Editing an antibody against a MoaD/ThiS family protein

The binder covered two adjoining features of this MoaD/ThiS family protein: a face of β-strands, where hydrophobic side chains lay among charged ones, and a C-terminal tail ending in two glycines.

Target sequence: MATQIVMDHSGDMRHHFDPTDAHASAEARRRFETLIAAGFTAAVRMRPGDVRRLTAFDPHADETVFFPRLVGG

Starting antibody Fv: VH: EVQLVESGGGLVQPGGSLRLSCAASGFTFSSFFMNWVRQAPGKGLEWVANIMKNNDYRYYVDSVRGRFTISRDNAKNSLYLQMNSLRAEDTAVYYCARFPVGKKPKNPKEANYWGQGTLVTVSS VL: DIQMTQSPSTLSASVGDRVTITCRASQSISSYLAWYQQKPRKAPKLLIYKASTLQSGVPSRFSGSGSGTEFTLTISSLQPDDFATYYCQQGNALPYTFGGGTKVEIK

In silico complex, binder last:
Amino acid sequence: MATQIVMDHSGDMRHHFDPTDAHASAEARRRFETLIAAGFTAAVRMRPGDVRRLTAFDPHADETVFFPRLVGG
Amino acid sequence: EVQLVESGGGLVQPGGSLRLSCAASGFTFSSFFMNWVRQAPGKGLEWVANIMKNNDYRYYVDSVRGRFTISRDNAKNSLYLQMNSLRAEDTAVYYCARFPVGKKPKNPKEANYWGQGTLVTVSS
Amino acid sequence: DIQMTQSPSTLSASVGDRVTITCRASQSISSYLAWYQQKPRKAPKLLIYKASTLQSGVPSRFSGSGSGTEFTLTISSLQPDDFATYYCQQGNALPYTFGGGTKVEIK
């Protein structure tokens, strides 16, 4: 199972999906694109505690994290 | 009152290691993302790394990726920066900073805060 | 990475002058820009966030404007306390890059 994790000031929202299911993967791609358009920074875990920026949906990523924008600096 | 106090700076040879600490007080540390920012002597500010509310999600500027590790201990209200394979260009004052995310702060306790900085000098 | 180009790098001014500092982003950052003031051997102090919102306790002579790629910090009537270095920072996307700074010096 793969996970998209949307972070904000109040907590996180986790979206689990089966990356081998074409319908689920297409929904995950749409969510990725929607969040990028809304200004989130996406990143994929490279190692425990280390993430790299991801500019396009990666259907093979186990965990994709979406970082919110800074508001007060 | 919100306070961030850095420590652990000093003189180190190239290739060496150093661990910085930032003690937080006056707010619920575990509820905030934390950052390190550095400033080389006579130069501008450079964002270095951030960490989410726990140790699972961390992001680094490319120049330090693989050499520096940001971490936190929420039980001790402490933020850390482990710096390995240090280079002359890492010489800087290192600031611990709290940058609010998501929505506009409603009160001063949720605002942007910086520590006073700790100096790291990497020199032969 | 989003590059932030700040100008001028140095500005000479007198008490009472209107001072304008600009910051240009290499791509749109919407309104996610902050302005900081920094004095020698001190940590930066937040002045403006979200492009135009004045931080609590900051004098009203400071104002910010802009969106997208071009942003301005204005000091309407420079005071002795305002001689410092000013930085912009974008908060739209990681890494949260800073401009190169503008030093405001006494003329």

All structures and binding outcomes here came from a prediction model, and none was measured. Heavy- and light-chain residues carry the prefixes H: and L:, while target residues have none. Numbering is sequential along each chain rather than by an antibody scheme. Each mutant was built on and compared with the template, the best design up to that point.

1. For H:Pro105→Glu + L:Leu94→Asn, the model expected binding to fall. H:Pro105 in CDR-H3 had rested against Gly72, while L:Leu94 in CDR-L3 had touched Phe67 and hydrogen-bonded through its backbone to Thr41 and Arg53. The mutant could not be placed reliably on the target, so neither edit could be singled out. Both were dropped.

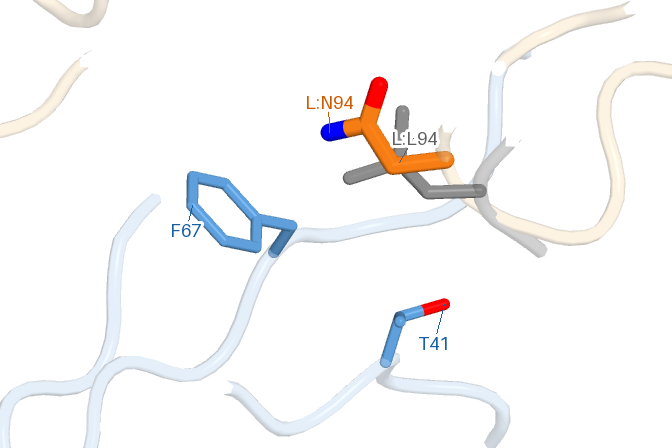
L:Leu94→Asn near Thr41 and Phe67, with the old side chain gray, the new one orange and target residues blue. These views use one predicted model apiece and draw its polar contacts as dashes; the discussion ignores those that don't recur across predictions.

2. Following H:Lys53→Arg + H:Arg58→Ala, predicted binding was enhanced. In CDR-H2, the lysine had hydrogen-bonded to the backbone of His9. Arginine, with more hydrogen-bond donors, reached the Asp8 backbone too and lay against Gly11. H:Ala58 only grazed Gly49, which H:Arg58 had leaned on. Either edit could have supplied the gain, and both entered the template.

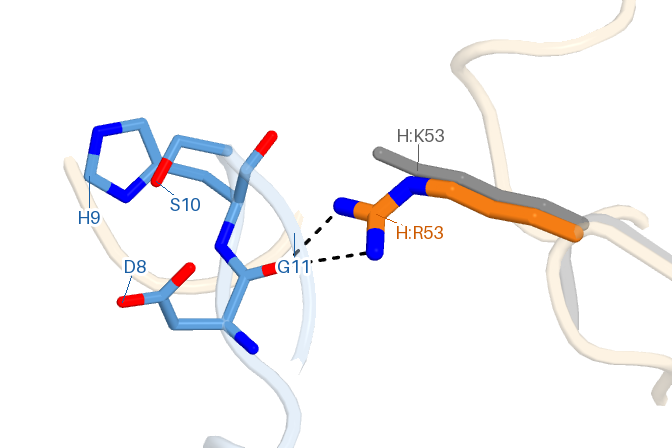
H:Lys53→Arg beside Asp8, His9, Ser10 and Gly11.

3. The likely effect of H:Arg53→Lys + L:Ala93→Leu was that binding got neither stronger nor weaker. Lysine kept the bond to the Asp8 backbone and touched Met7, but let go of His9 and Gly11. In CDR-L3, leucine met Thr41, which alanine had hardly reached. The template stayed as it was.

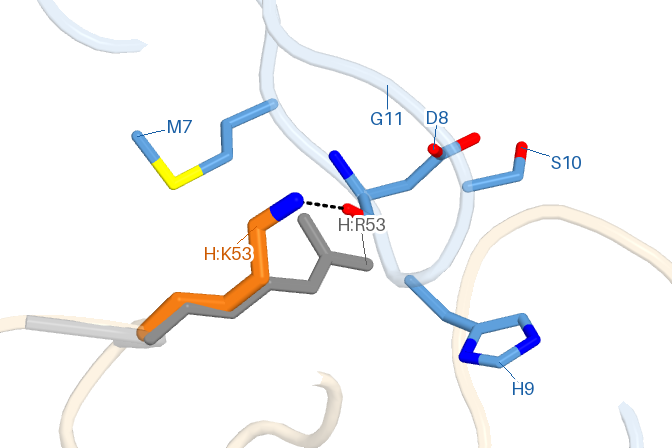
H:Arg53→Lys beside the stretch from Met7 to Gly11.

4. Carrying L:Gly91→Leu, the antibody was probably a weaker binder than the template. This CDR-L3 position kept its backbone hydrogen bond with Leu70 and now also pressed a side chain against it. New contacts appeared elsewhere, yet H:Lys104 lost Val71. Perhaps the added bulk disturbed how the tail sat. Glycine was retained.

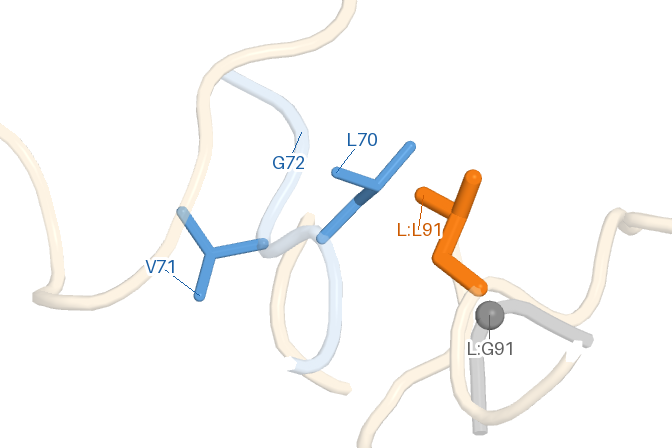
L:Gly91→Leu next to Leu70, Val71 and Gly72.

5. For the H:Val101→Arg + L:Leu94→Asn variant, the predicted strength of binding persisted. In CDR-H3, arginine kept valine's contact with Pro68 and added Leu70, but formed no salt bridge. Asparagine still touched Phe67, though it gave up Thr41 and Arg53. It was evidently tolerable in this pairing, but neither edit was kept.

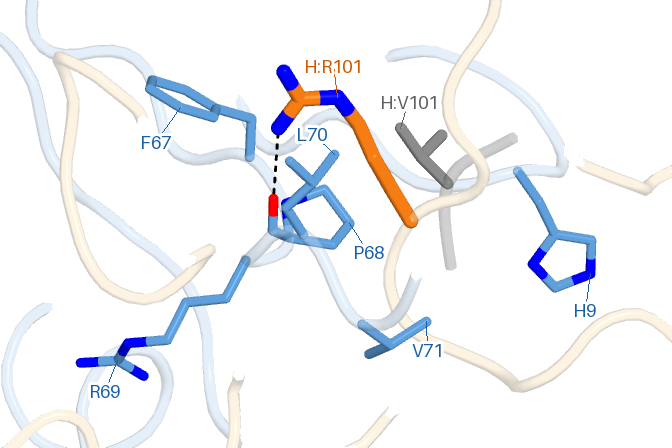
H:Val101→Arg near His9 and the stretch from Phe67 to Val71.

6. It seemed from the prediction that the H:Phe33→Trp variant bound less strongly than the template. Phenylalanine in CDR-H1 had lain against Met7 and Pro68, and tryptophan touched both plus Phe67. The contacts did not explain the decline, though the larger ring may have fitted this hydrophobic patch less comfortably. Phenylalanine stayed.

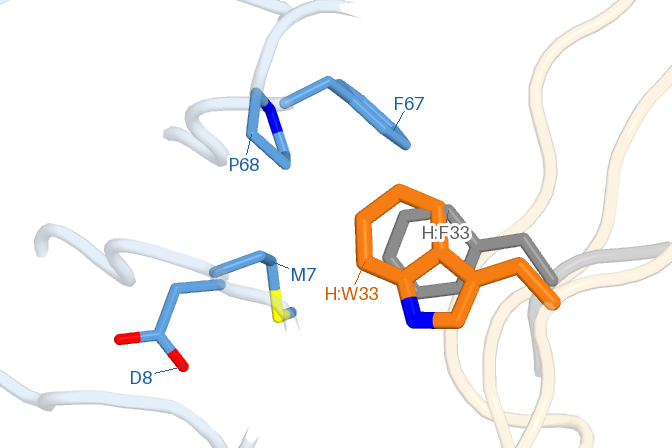
H:Phe33→Trp among Met7, Asp8, Phe67 and Pro68.

7. For H:Lys104→Glu + L:Ala93→Ile, the model expected binding to rise. Isoleucine settled against Arg53, which alanine had only brushed, while glutamate in CDR-H3 largely withdrew from lysine's contact with Val71. Elsewhere, H:Asn112 gained a hydrogen bond to the Gly73 backbone. Better packing or less positive charge near an arginine-rich surface might have helped, but the edits were not tested apart. Both joined the template.

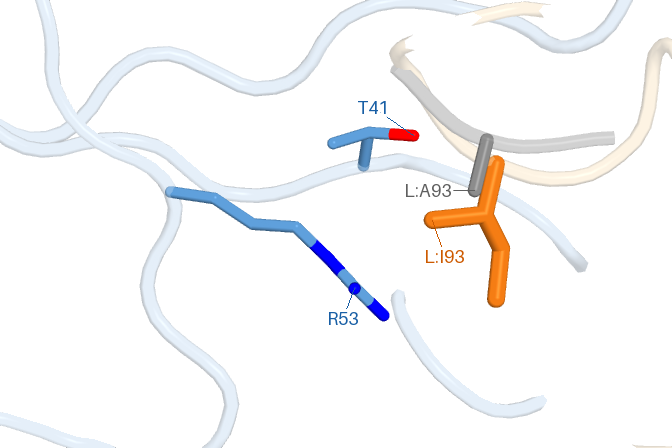
L:Ala93→Ile beside Thr41 and Arg53.

8. Following L:Tyr32→Ile, predicted binding was essentially unaltered. The CDR-L1 tyrosine had hydrogen-bonded to Arg69 and lain against it and Val71. Isoleucine, lacking a hydroxyl, lost the bond but touched Arg69 and Gly72, suggesting that nonpolar contact was enough here. The template kept tyrosine.

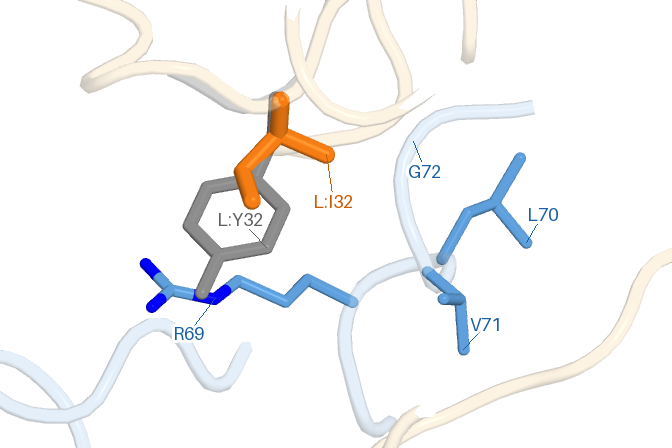
L:Tyr32→Ile alongside Arg69, Leu70, Val71 and Gly72.

9. The likely effect of H:Ser31→Gly + H:Ala58→His was little change in binding. Neither serine nor glycine at the CDR-H1 position engaged the target consistently. Histidine restored the Gly49 contact that H:Arg58 once made, with no apparent benefit to the pair. Neither edit was carried forward.

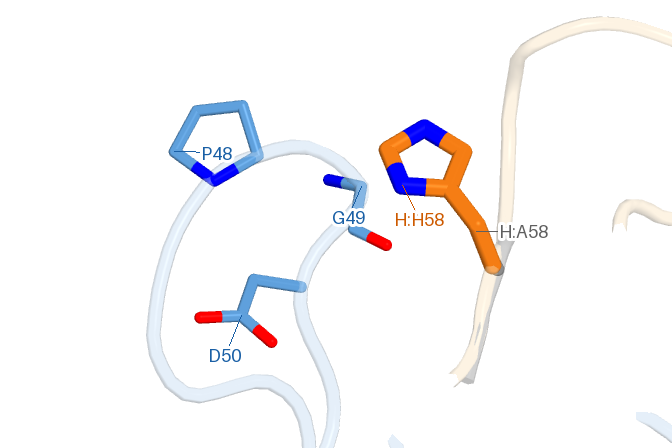
H:Ala58→His near Pro48, Gly49 and Asp50.

10. Carrying L:Gly91→Ser, the antibody was predicted to be a weaker binder than the template. Like leucine earlier, serine preserved the backbone bond with Leu70 and added side-chain contact there, while H:Pro105 lost Gly72. With a small polar residue and a large hydrophobic one both unfavorable, the position seemed to need glycine's lack of bulk or its backbone freedom. Glycine remained.

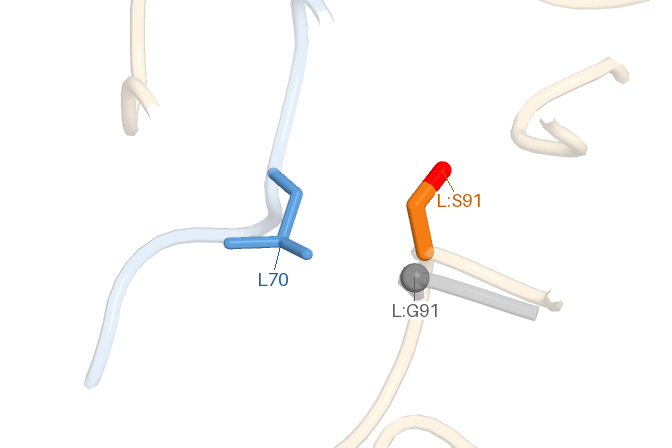
L:Gly91→Ser next to Leu70.

11. For the H:Arg53→Gly + L:Leu94→Glu variant, the computed strength of binding shrank sharply. Glycine lost arginine's hydrogen bonds to the Asp8 and Gly11 backbone. Glutamate lost Thr41 and scarcely reached Phe67, a poor partner for a charged group. Hydrogen bonds to Pro68, Arg69 and Gly73 vanished as well. Two separate footholds had weakened at once, so the blame could not be divided, and the mutant was discarded.

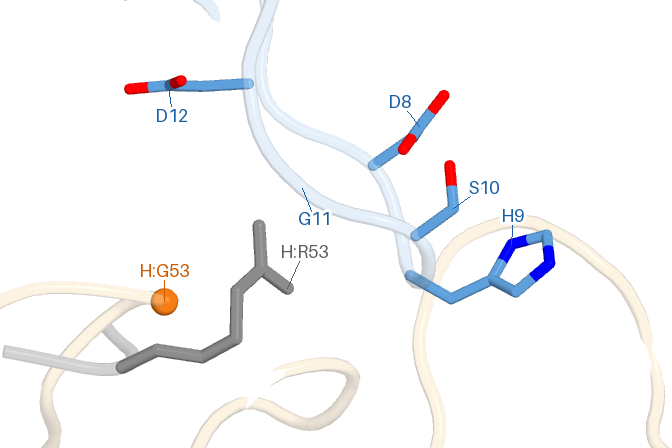
H:Arg53→Gly beside the stretch from Asp8 to Asp12.

12. It seemed from the prediction that the H:Arg53→Lys variant bound about as strongly as the template. Lysine touched His9 and hydrogen-bonded to its backbone, replacing arginine's bonds to Asp8 and Gly11. Either long, basic side chain apparently served, which hinted that the gain in mutant 2 owed something to H:Arg58→Ala. Arginine stayed in place.

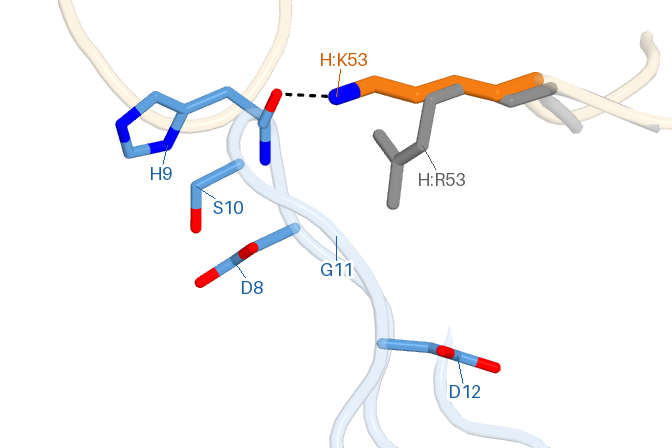
H:Arg53→Lys near Asp8, His9, Gly11 and Asp12.

13. For H:Pro100→Val, the model expected binding to rise. Proline in CDR-H3 had touched Gly72 and made a backbone hydrogen bond with Val71. Valine kept both and extended the backbone bonding to Gly72 and Gly73. Unlike proline, it has a backbone NH and no constraining ring, which plausibly let the loop pair better with the tail. This mutant became the template.

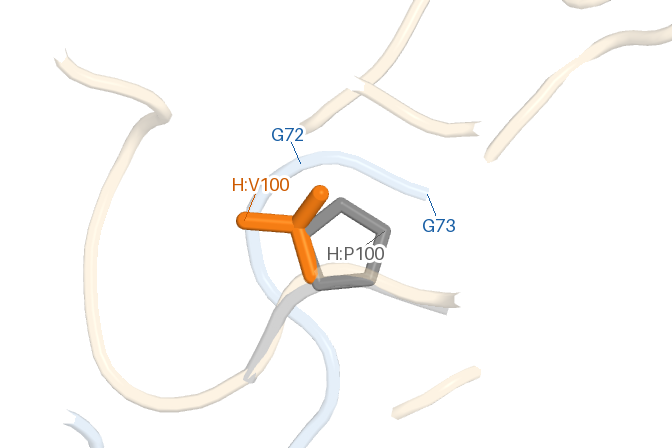
H:Pro100→Val beside Gly72 and Gly73.

14. Following H:Asn107→Thr, predicted binding was greatly reduced. Neither residue made lasting contact with the target, yet both H:Val100 and H:Asn112 lost their hydrogen bonds to Gly73. The asparagine may have supported a CDR-H3 shape that the β-branched threonine could not. It was left in the template.

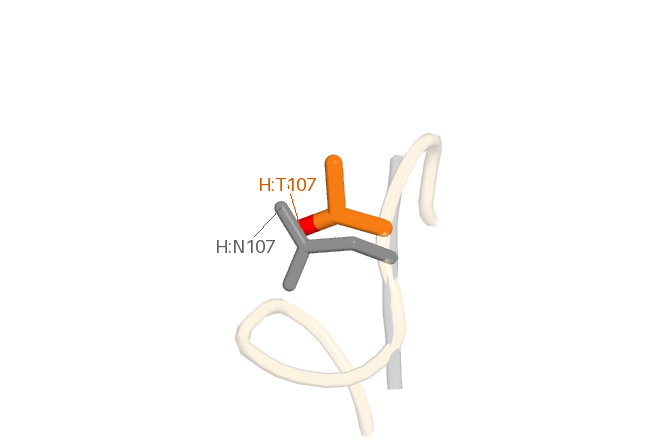
H:Asn107→Thr, with no target residue close enough to be drawn.

15. The likely effect of H:Val100→Pro + L:Ile93→Gly was that binding got weaker. Proline gave up the backbone bonds to Gly72 and Gly73, and H:Phe99 lost touch with Gly73. Glycine left Arg53 and only skimmed Thr41. Undoing mutant 13 could account for the decline, leaving glycine's share uncertain. Neither edit was adopted.

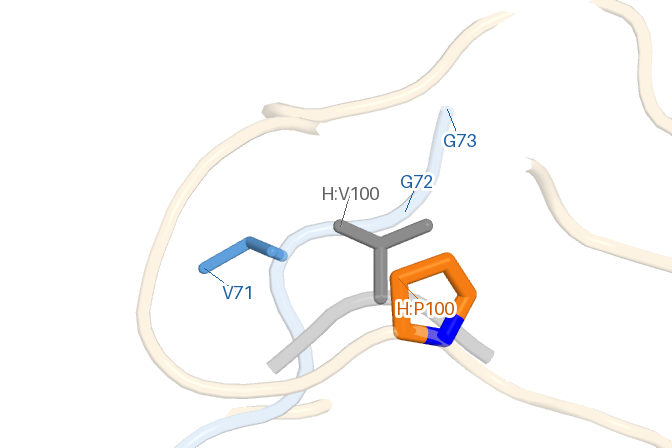
H:Val100→Pro beside Val71, Gly72 and Gly73.

16. Carrying L:Leu94→Pro, the antibody was predicted to be a far stronger binder than the template. Proline kept leucine's contact with Phe67 but lost Thr41, hydrogen bond included, and H:Val100 lost its bond to Gly72. Meanwhile, H:Phe33 shifted from Pro68 to Phe67, H:Asn55 made a backbone bond with Gly49, and H:Asp56 formed a salt bridge with Arg45. Asparagine had also shed Thr41 without such a gain, so proline's rigid ring may have shaped CDR-L3 in a way that seated the whole antibody better. The edit was kept.

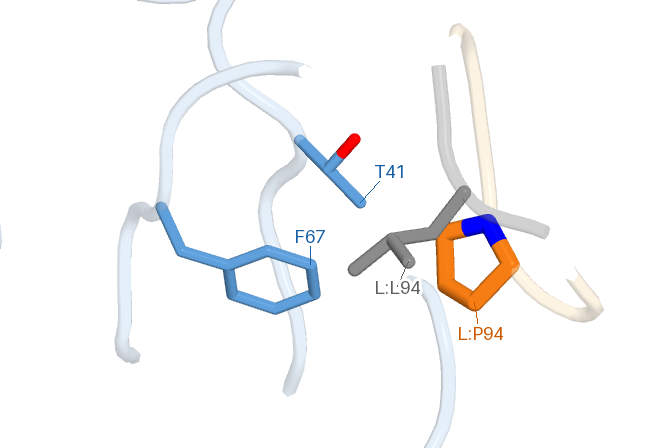
L:Leu94→Pro near Thr41 and Phe67.

Mutant 16 was the best design overall, with a confidently modelled interface and far better predicted binding than the start. It carried H:Lys53→Arg + H:Arg58→Ala + H:Pro100→Val + H:Lys104→Glu + L:Ala93→Ile + L:Pro94 in place of leucine.

Final sequence: VH: EVQLVESGGGLVQPGGSLRLSCAASGFTFSSFFMNWVRQAPGKGLEWVANIMRNNDYAYYVDSVRGRFTISRDNAKNSLYLQMNSLRAEDTAVYYCARFVVGKEPKNPKEANYWGQGTLVTVSS VL: DIQMTQSPSTLSASVGDRVTITCRASQSISSYLAWYQQKPRKAPKLLIYKASTLQSGVPSRFSGSGSGTEFTLTISSLQPDDFATYYCQQGNIPPYTFGGGTKVEIK

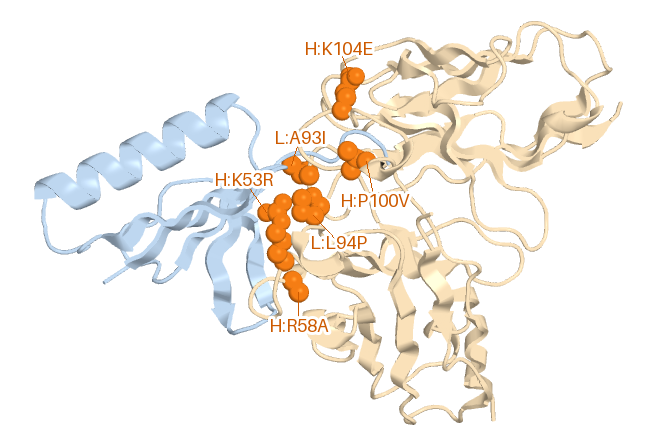
The final complex, with the target pale blue, the binder pale orange and side chains that differ from the start shown as orange spheres.

The predictions favored a binder that held the target's tail by its backbone, using H:Gly102 at Arg69, L:Gly91 at Leu70 and H:Val100 at Val71, with the aromatic H:Phe99 and L:Tyr96 against Leu70. On the strands, they favored nonpolar cover for Met7 and Phe67 from H:Phe33 and H:Met52, proline at L:94 beside Phe67, and H:Tyr57 across Ile5, Val51 and Val65. Charges had partners around this patch: H:Asp56 with Arg45, H:Arg65 with Asp50, and a long basic residue at H:53 along the Asp8–Asp12 turn. L:32 accepted isoleucine as well as tyrosine.

The predictions argued against side chains at L:91, tryptophan at H:33, a return to proline at H:100, and glycine at H:53 combined with glutamate at L:94. They also favored preserving H:Asn107, even though it made no lasting contact with the target.